The target is a bacterial cyclophilin-like domain-containing protein.

Target sequence: MKILLKTASTTLAATLLDTPTARDLFAQLPLTLDLNDYAGTEKIAYLPRKLTTHDAPAGSDPELGSVAYYAPWGNLALFYKDFGYSRGLILLGSIEGDAIATLARLPNGKLTLERAGSPSDRSEPDCLGAE

Starting minibinder: GNVLRRPPKTAEDALALLKESGVDVSHIKSIAIERNEKVLVVHYKGYYVLLADYFGIFQVWVEKEDEVGEFELIFERKSAQKAFNAMVKFLKEQ

Backbone model:
Amino acid sequence: MKILLKTASTTLAATLLDTPTARDLFAQLPLTLDLNDYAGTEKIAYLPRKLTTHDAPAGSDPELGSVAYYAPWGNLALFYKDFGYSRGLILLGSIEGDAIATLARLPNGKLTLERAGSPSDRSEPDCLGAE
Amino acid sequence: GNVLRRPPKTAEDALALLKESGVDVSHIKSIAIERNEKVLVVHYKGYYVLLADYFGIFQVWVEKEDEVGEFELIFERKSAQKAFNAMVKFLKEQ
């Protein structure tokens, strides 16, 4: 499952795992959320409802660029620094490519999540000679 | 002593504070400091109890060890000391 993370100035792609928790997120898309920085290690955005934790592990040790869900607060977390294992942290997937510096620079504000291949932009506006 | 302004930064400090507060530390299975020193996790008998710094609001969450991922908020305050006291109260009641 692939998704896009869109801000005013930036679009990132992420690949979600095939897990109950990740499928629960994917089923809700598109979402517009408020992005904030937490602890200087991650960007977080609260979901409109908690995701299922069915068959989820008790916690995880996310890698740089991971997309995760923190069950106590019901938020997405986008990691741009490494820290150890966290109980209640459920890995959902990862940002594609080398996006760590871009994640660290994302401003607070609106974050739109959508399924990749959304019909929101099907036009080819910037073809050569398409002025 | 001093008023606690944030969750303890190390497991050793957390253990000392819990012991000083009268928690029976023989029932503690583990203590961890998580989320870049923002969350204290105490595994006590059949519970995981979290003291979390949520943007300067200090929260106590409880998870039963056999109900993985099911967290219940039992207390929150702008005072880290009062939230820590609520964690201690919960542990002593178990």

Every structure and every change in binding described here is computed, and none has been confirmed by measurement.

## Step 1: Positions 68, 69 and 70

With V68Y, G69S and E70S in the binder, is predicted binding tightened or loosened? Loosened, and by a lot. Tyr68 lies against the target's Ala58 just as valine did, and Ser69 settles on its Thr53, but Ser70 loses the glutamate's hydrogen bond to that threonine. The loop seems to give up a polar anchor for little return, so the starting design remains the baseline.

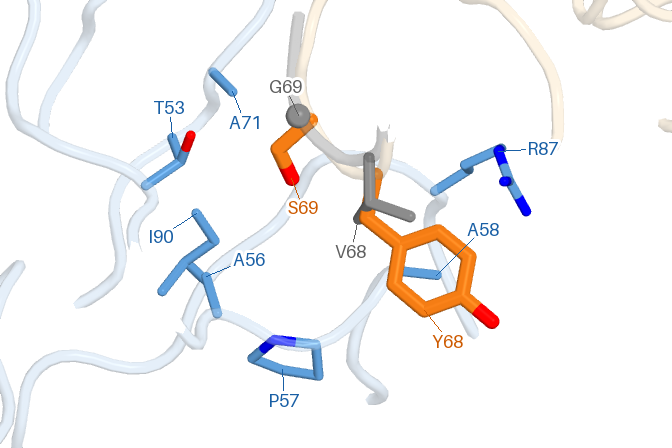
V68Y and G69S near the target's Thr53 and Ala58, with old side chains gray, new ones orange and target residues blue. Dashes in these pictures mark polar contacts in a single prediction; the discussion ignores those that don't recur across predictions.

## Step 2: Positions 69 and 71

Do G69F and F71Y weaken the modelled interaction? No, it tightens, and both edits enter the baseline. Where glycine hardly reached the target, Phe69 spreads over its Thr53, Ala56, Pro57, Ala58, Ala71, Gly88 and Ile90. Tyr71 keeps only the contact with the target's Pro72, while the binder's Glu70 loses its hydrogen bond and Glu34 some packing. Covering a largely nonpolar patch plausibly outweighs these losses, though neither edit is tested alone.

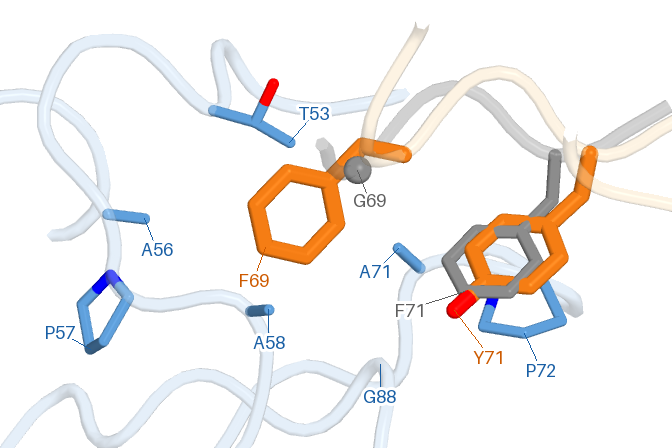
G69F and F71Y beside the target's Thr53, Pro57, Ala71 and Pro72.

## Step 3: Positions 38 and 48

Is the K38Q, Y48T variant a predicted gain, a loss or neutral? A large loss. Gln38 still rests on the target's Tyr38 and Ala39, and Thr48 on its Arg87, which the binder's His43 now also touches. The contacts do not explain the drop, although these strand positions give up a charge and an aromatic ring.

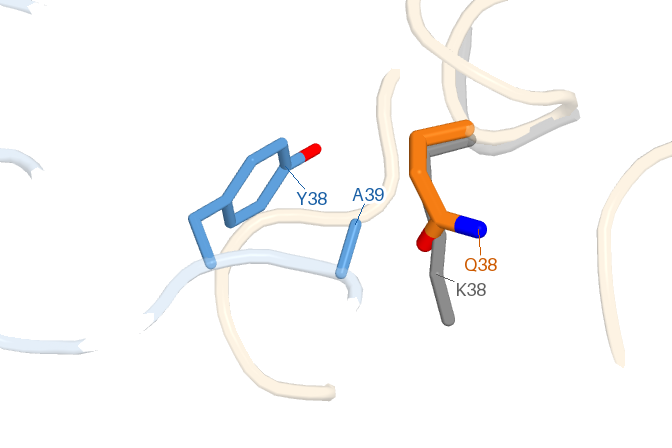
K38Q next to the target's Tyr38 and Ala39.

## Step 4: Positions 34, 54 and 68

Would a variant with E34T, Y54N and V68P outcompete the baseline? No, it is predicted to lose. Thr34 lacks the glutamate's hydrogen bond to the target's Arg87 backbone, Asn54 still bonds to the target's Tyr46 but no longer packs on it, and Pro68 leaves the target's Ala58. The binder's Arg35 also trades its salt bridge with the target's Glu42 for one with Asp82. Any of these shifts could contribute.

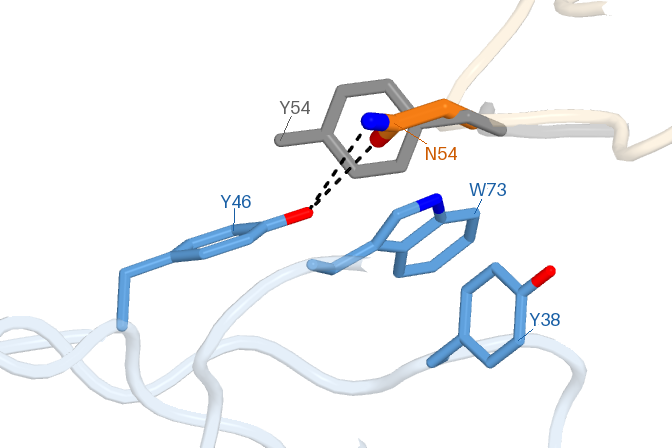
Y54N among the target's Tyr38, Tyr46 and Trp73.

## Step 5: Position 35

If you tried R35Q, what would you expect for binding? A predicted decline. From its loop, the binder's Arg35 lies against the target's Tyr38, Tyr70 and Phe83 and pairs with Glu42. Glutamine gains a hydrogen bond to Tyr70 but loses Tyr38 and the salt bridge. This lone edit suggests that a neutral hydrogen bond is a poor substitute for the charge pair.

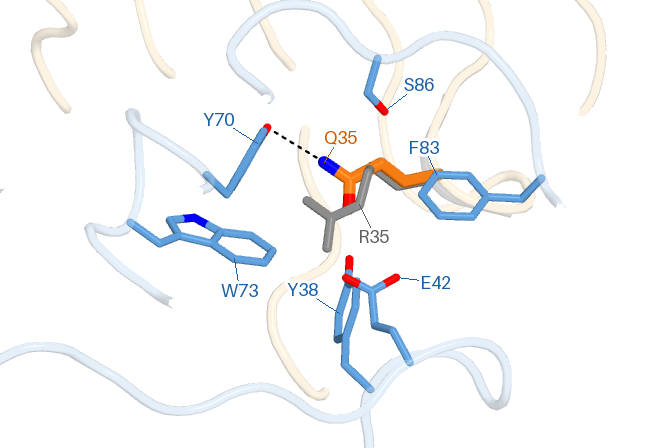
R35Q with the target's Tyr38, Glu42, Tyr70 and Phe83.

## Step 6: Positions 34, 59 and 61

Do E34Y, Q59N and W61M tighten or loosen the modelled complex? They loosen it. Tyr34 lies on the target's Ser86 and Arg87 without the backbone hydrogen bond, and the shorter Asn59 loses the bond to its Trp73. Met61 preserves the tryptophan's contacts with the target's Pro72 and Trp73, and the binder's Leu50 and Ala52 add packing there. That apparently fails to repay the lost bonds.

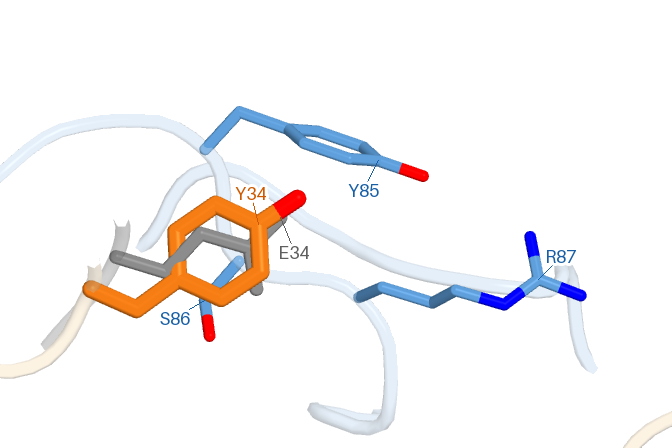
E34Y beside the target's Ser86 and Arg87.

## Step 7: Positions 34, 54 and 61

Do E34L, Y54F and W61I weaken the predicted interaction? Yes, they do. Leu34 cannot hydrogen bond through its side chain. Phe54 extends its packing to the target's Tyr38 and Ile44 but lacks the hydroxyl that bonded to Tyr46, and Ile61 only grazes the target's Trp73. Again, nonpolar contact seems not to replace polar bonds, though the blame cannot be divided.

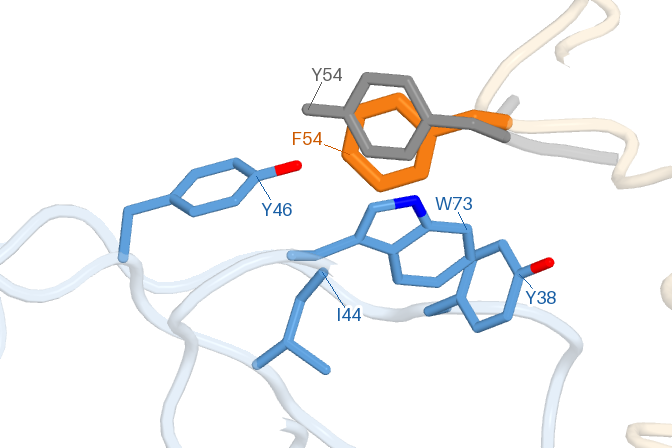
Y54F among the target's Tyr38, Ile44, Tyr46 and Trp73.

## Step 8: Position 36

Would you call N36I a gain, a loss or neutral? A loss, by prediction. The binder's Asn36, in a loop, hydrogen bonds to the backbone of the target's Ala39 and touches Thr41. Isoleucine keeps Thr41 and adds Phe83, but the bond disappears, and the binder's Arg35 slips off the target's Tyr70. The small amide probably suits this exposed backbone better.

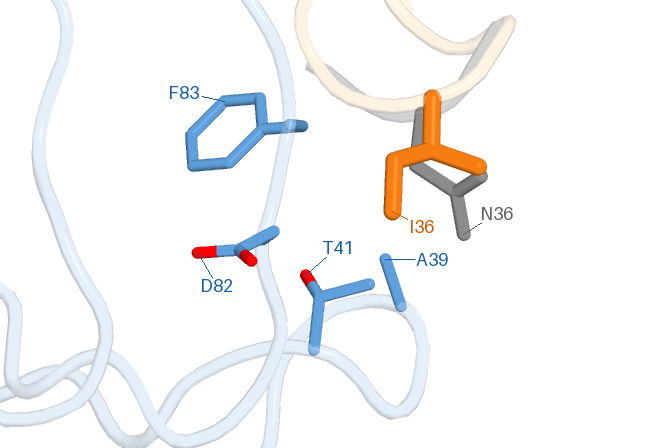
N36I near the target's Ala39, Thr41 and Phe83.

## Step 9: Positions 48 and 71

Could a binder with Y48P and Y71P outcompete the baseline? No, it is expected to lose badly. Pro48 scarcely reaches the target's Arg87, where tyrosine packed. Pro71 still meets the target's Pro72, but the binder's Trp61 loses that residue and Phe69 loses the target's Pro57. Proline lacks a backbone NH and may distort the strand at 48, disturbing contacts farther away.

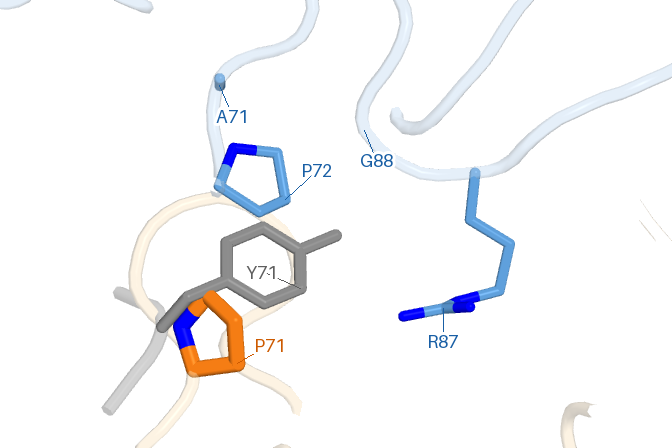
Y71P beside the target's Ala71 and Pro72.

## Step 10: Positions 35, 36 and 68

What would you anticipate from R35L, N36Y and V68I? A decline in predicted binding. Leu35 stays on the target's Tyr70 and Phe83 but cannot pair with Glu42. Tyr36 reaches the target's Phe83 while dropping the bond to Ala39, and Ile68 simply takes over valine's contact. This agrees with the single edits at 35 and 36.

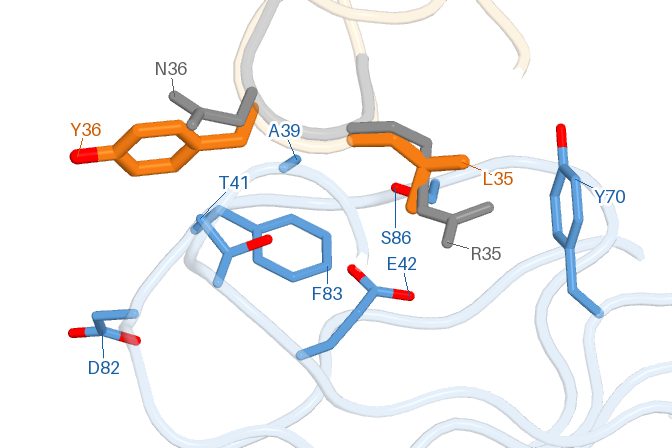
R35L and N36Y near the target's Ala39, Glu42, Tyr70 and Phe83.

## Step 11: Positions 38, 54 and 63

With K38L, Y54E and E63M, is the computed grip tighter or looser? Much looser. Leu38 and Glu54 retain their predecessors' contacts, but Met63 forfeits the salt bridge from the binder's fourth strand to the target's Arg87. A new hydrogen bond from the binder's Tyr48 to that arginine is no rescue. The broken pair is the visible suspect, though all three edits alter charge.

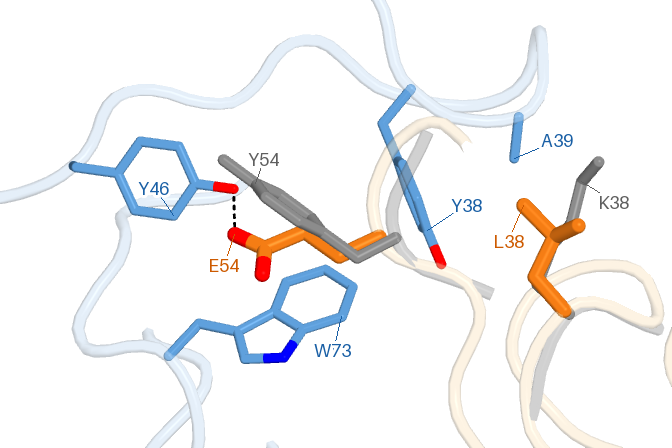
Y54E and K38L with the target's Tyr38, Ala39, Tyr46 and Trp73.

## Step 12: Positions 36, 48 and 71

Do N36V, Y48E and Y71Q weaken the interaction? Yes, the prediction is far poorer, and the binder cannot be placed reliably on the target. The edits remove the amide that bonded to the target's Ala39 and the rings that lay on its Arg87 and Pro72. What the replacements touch is unknown.

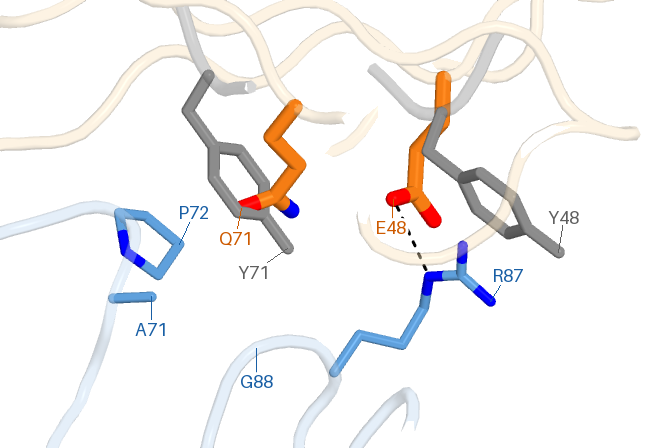
Y71Q and Y48E with the target's Ala71, Pro72 and Arg87.

## Step 13: Positions 35, 36 and 69

Are R35K, N36T and F69N together a gain, a loss or neutral? Predicted to be about neutral, so the baseline stays. Lys35 preserves the salt bridge to the target's Glu42 and adds its Trp73, while Thr36 exchanges the backbone bond for contact with the target's Phe83. Asn69 sheds most of the ring's packing but hydrogen bonds to the target's Pro57 backbone. Gains and losses may cancel, and Phe69 looks replaceable in this company.

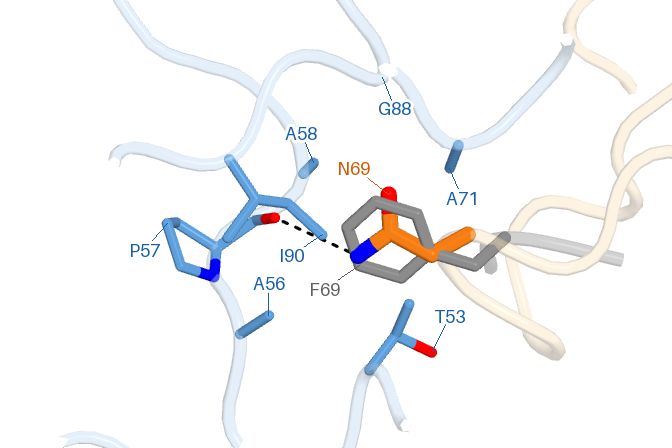
F69N by the target's Thr53, Pro57 and Ala58.

## Step 14: Position 54

Would Y54R outcompete the baseline? Yes, it is predicted to, and it becomes the new baseline. From the binder's third strand, arginine hydrogen bonds to the target's Tyr46 and packs on Tyr46 and Trp73, just as tyrosine did. The contacts alone therefore do not explain the gain. A positive charge beside aromatic rings may help, which would fit the poor showing of the variant carrying Glu54.

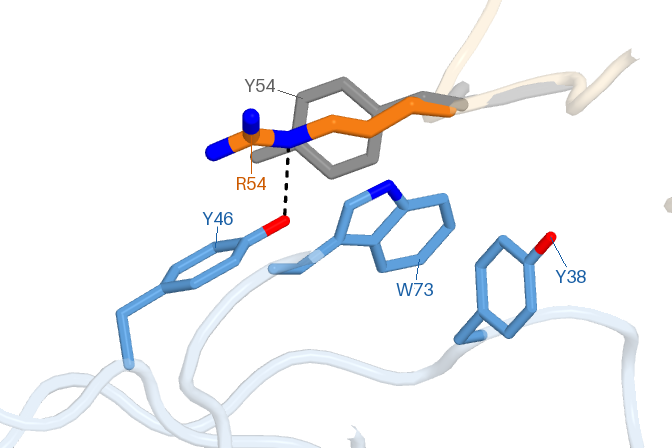
Y54R beside the target's Tyr46 and Trp73.

## Step 15: Position 35

If you tried R35H, how would you expect binding to respond? With a predicted decline. Histidine hydrogen bonds to the target's Glu42 and Ser86, and the binder's Glu34 gains a bond to Ser86, yet the salt bridge and the contact with the target's Phe83 vanish. Shorter and mostly uncharged, histidine seems to lack what arginine and lysine share.

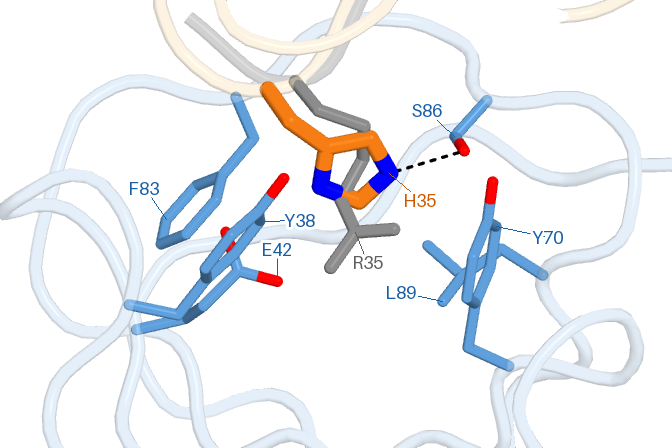
R35H with the target's Tyr38, Glu42, Phe83 and Ser86.

## Step 16: Positions 55 and 61

With F55G and W61L, is predicted binding tightened or loosened? Seemingly neither, and the baseline is kept. Gly55 abandons the ring's contacts with the target's Asp37, Tyr38 and Ile44, while Leu61 only brushes its Pro72 and Trp73. The contacts do not explain this tolerance; perhaps both rings contribute less than their size suggests.

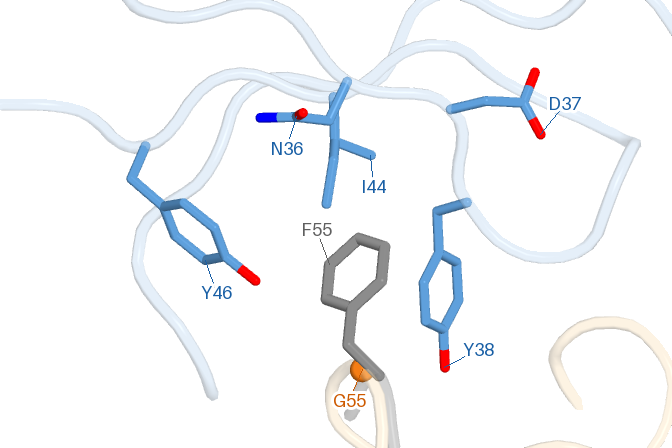
F55G near the target's Asp37, Tyr38 and Ile44.

## Step 17: Positions 50, 54 and 71

Do L50W, R54G and Y71F weaken the modelled interaction? Yes. Where leucine made little contact, Trp50 hydrogen bonds to the target's Tyr70 and packs on its Arg87, and Phe71 adds the target's Ala71. But Gly54 loses the target's Tyr46 and nearly all contact with Trp73, which probably outweighs those additions.

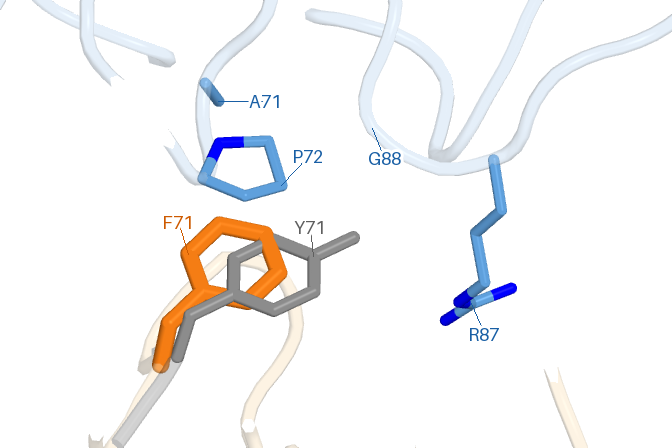
Y71F beside the target's Ala71 and Pro72.

## Step 18: Positions 39, 50 and 52

Is the V39I, L50W, A52G variant a gain, a loss or neutral? A predicted gain, and all three edits are kept. Ile39 reaches from the second strand onto the target's Tyr70 and Trp73, closing a gap valine left. Trp50 again engages the target's Tyr70 and Arg87, now with the binder's Arg54 intact, while Gly52, like alanine, scarcely meets the target. The binder's Glu34 shifts its hydrogen bond from the target's Arg87 backbone to Ser86, which Arg35 also bonds. Fuller packing is a plausible cause, but no edit is isolated.

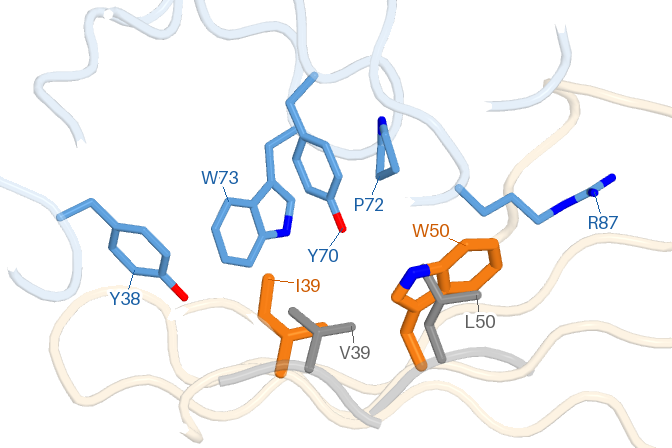
V39I and L50W with the target's Tyr70, Trp73 and Arg87.

## What this target wants

The best design carries V39I, L50W, A52G, Y54R, G69F and F71Y, and is predicted to bind far better than the starting one, with a confidently modelled interface.

Final sequence: GNVLRRPPKTAEDALALLKESGVDVSHIKSIAIERNEKILVVHYKGYYVWLGDRFGIFQVWVEKEDEVFEYELIFERKSAQKAFNAMVKFLKEQ

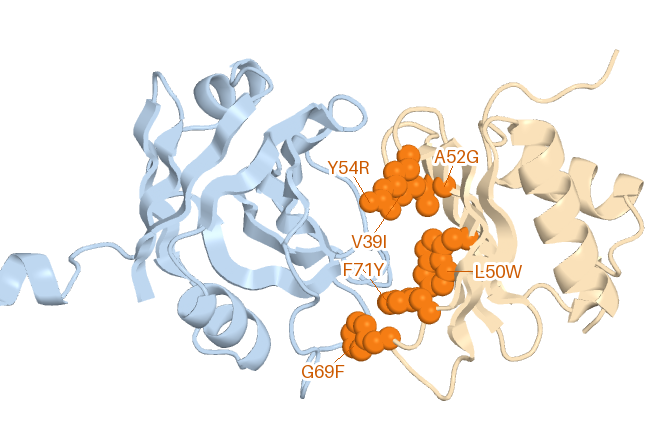
The final complex, with the target pale blue, the binder pale orange and side chains that differ from the start as orange spheres.

The predictions favor a long, positive side chain at binder position 35 facing the target's Glu42, asparagine at 36 for its Ala39 backbone, and arginine at 54 against its Tyr46 and Trp73. Single edits support these choices.

On the weaker evidence of grouped edits, they favor isoleucine at 39 and tryptophan at 50 around the target's Tyr70, and tyrosine at 48 and glutamate at 63 around its Arg87. They also favor keeping the binder's Glu34, Lys38 and Gln59, with a ring at 71 against the target's Pro72. Phenylalanine at 69 suits the target's nonpolar loop patch, though it looks replaceable, as do the rings at 55 and 61.

The predictions argue against breaking the salt bridges, trading hydrogen bonds for nonpolar bulk, and stripping the rings from 48 and 71, especially for proline. Added contact tends to be favored when the polar anchors survive alongside it.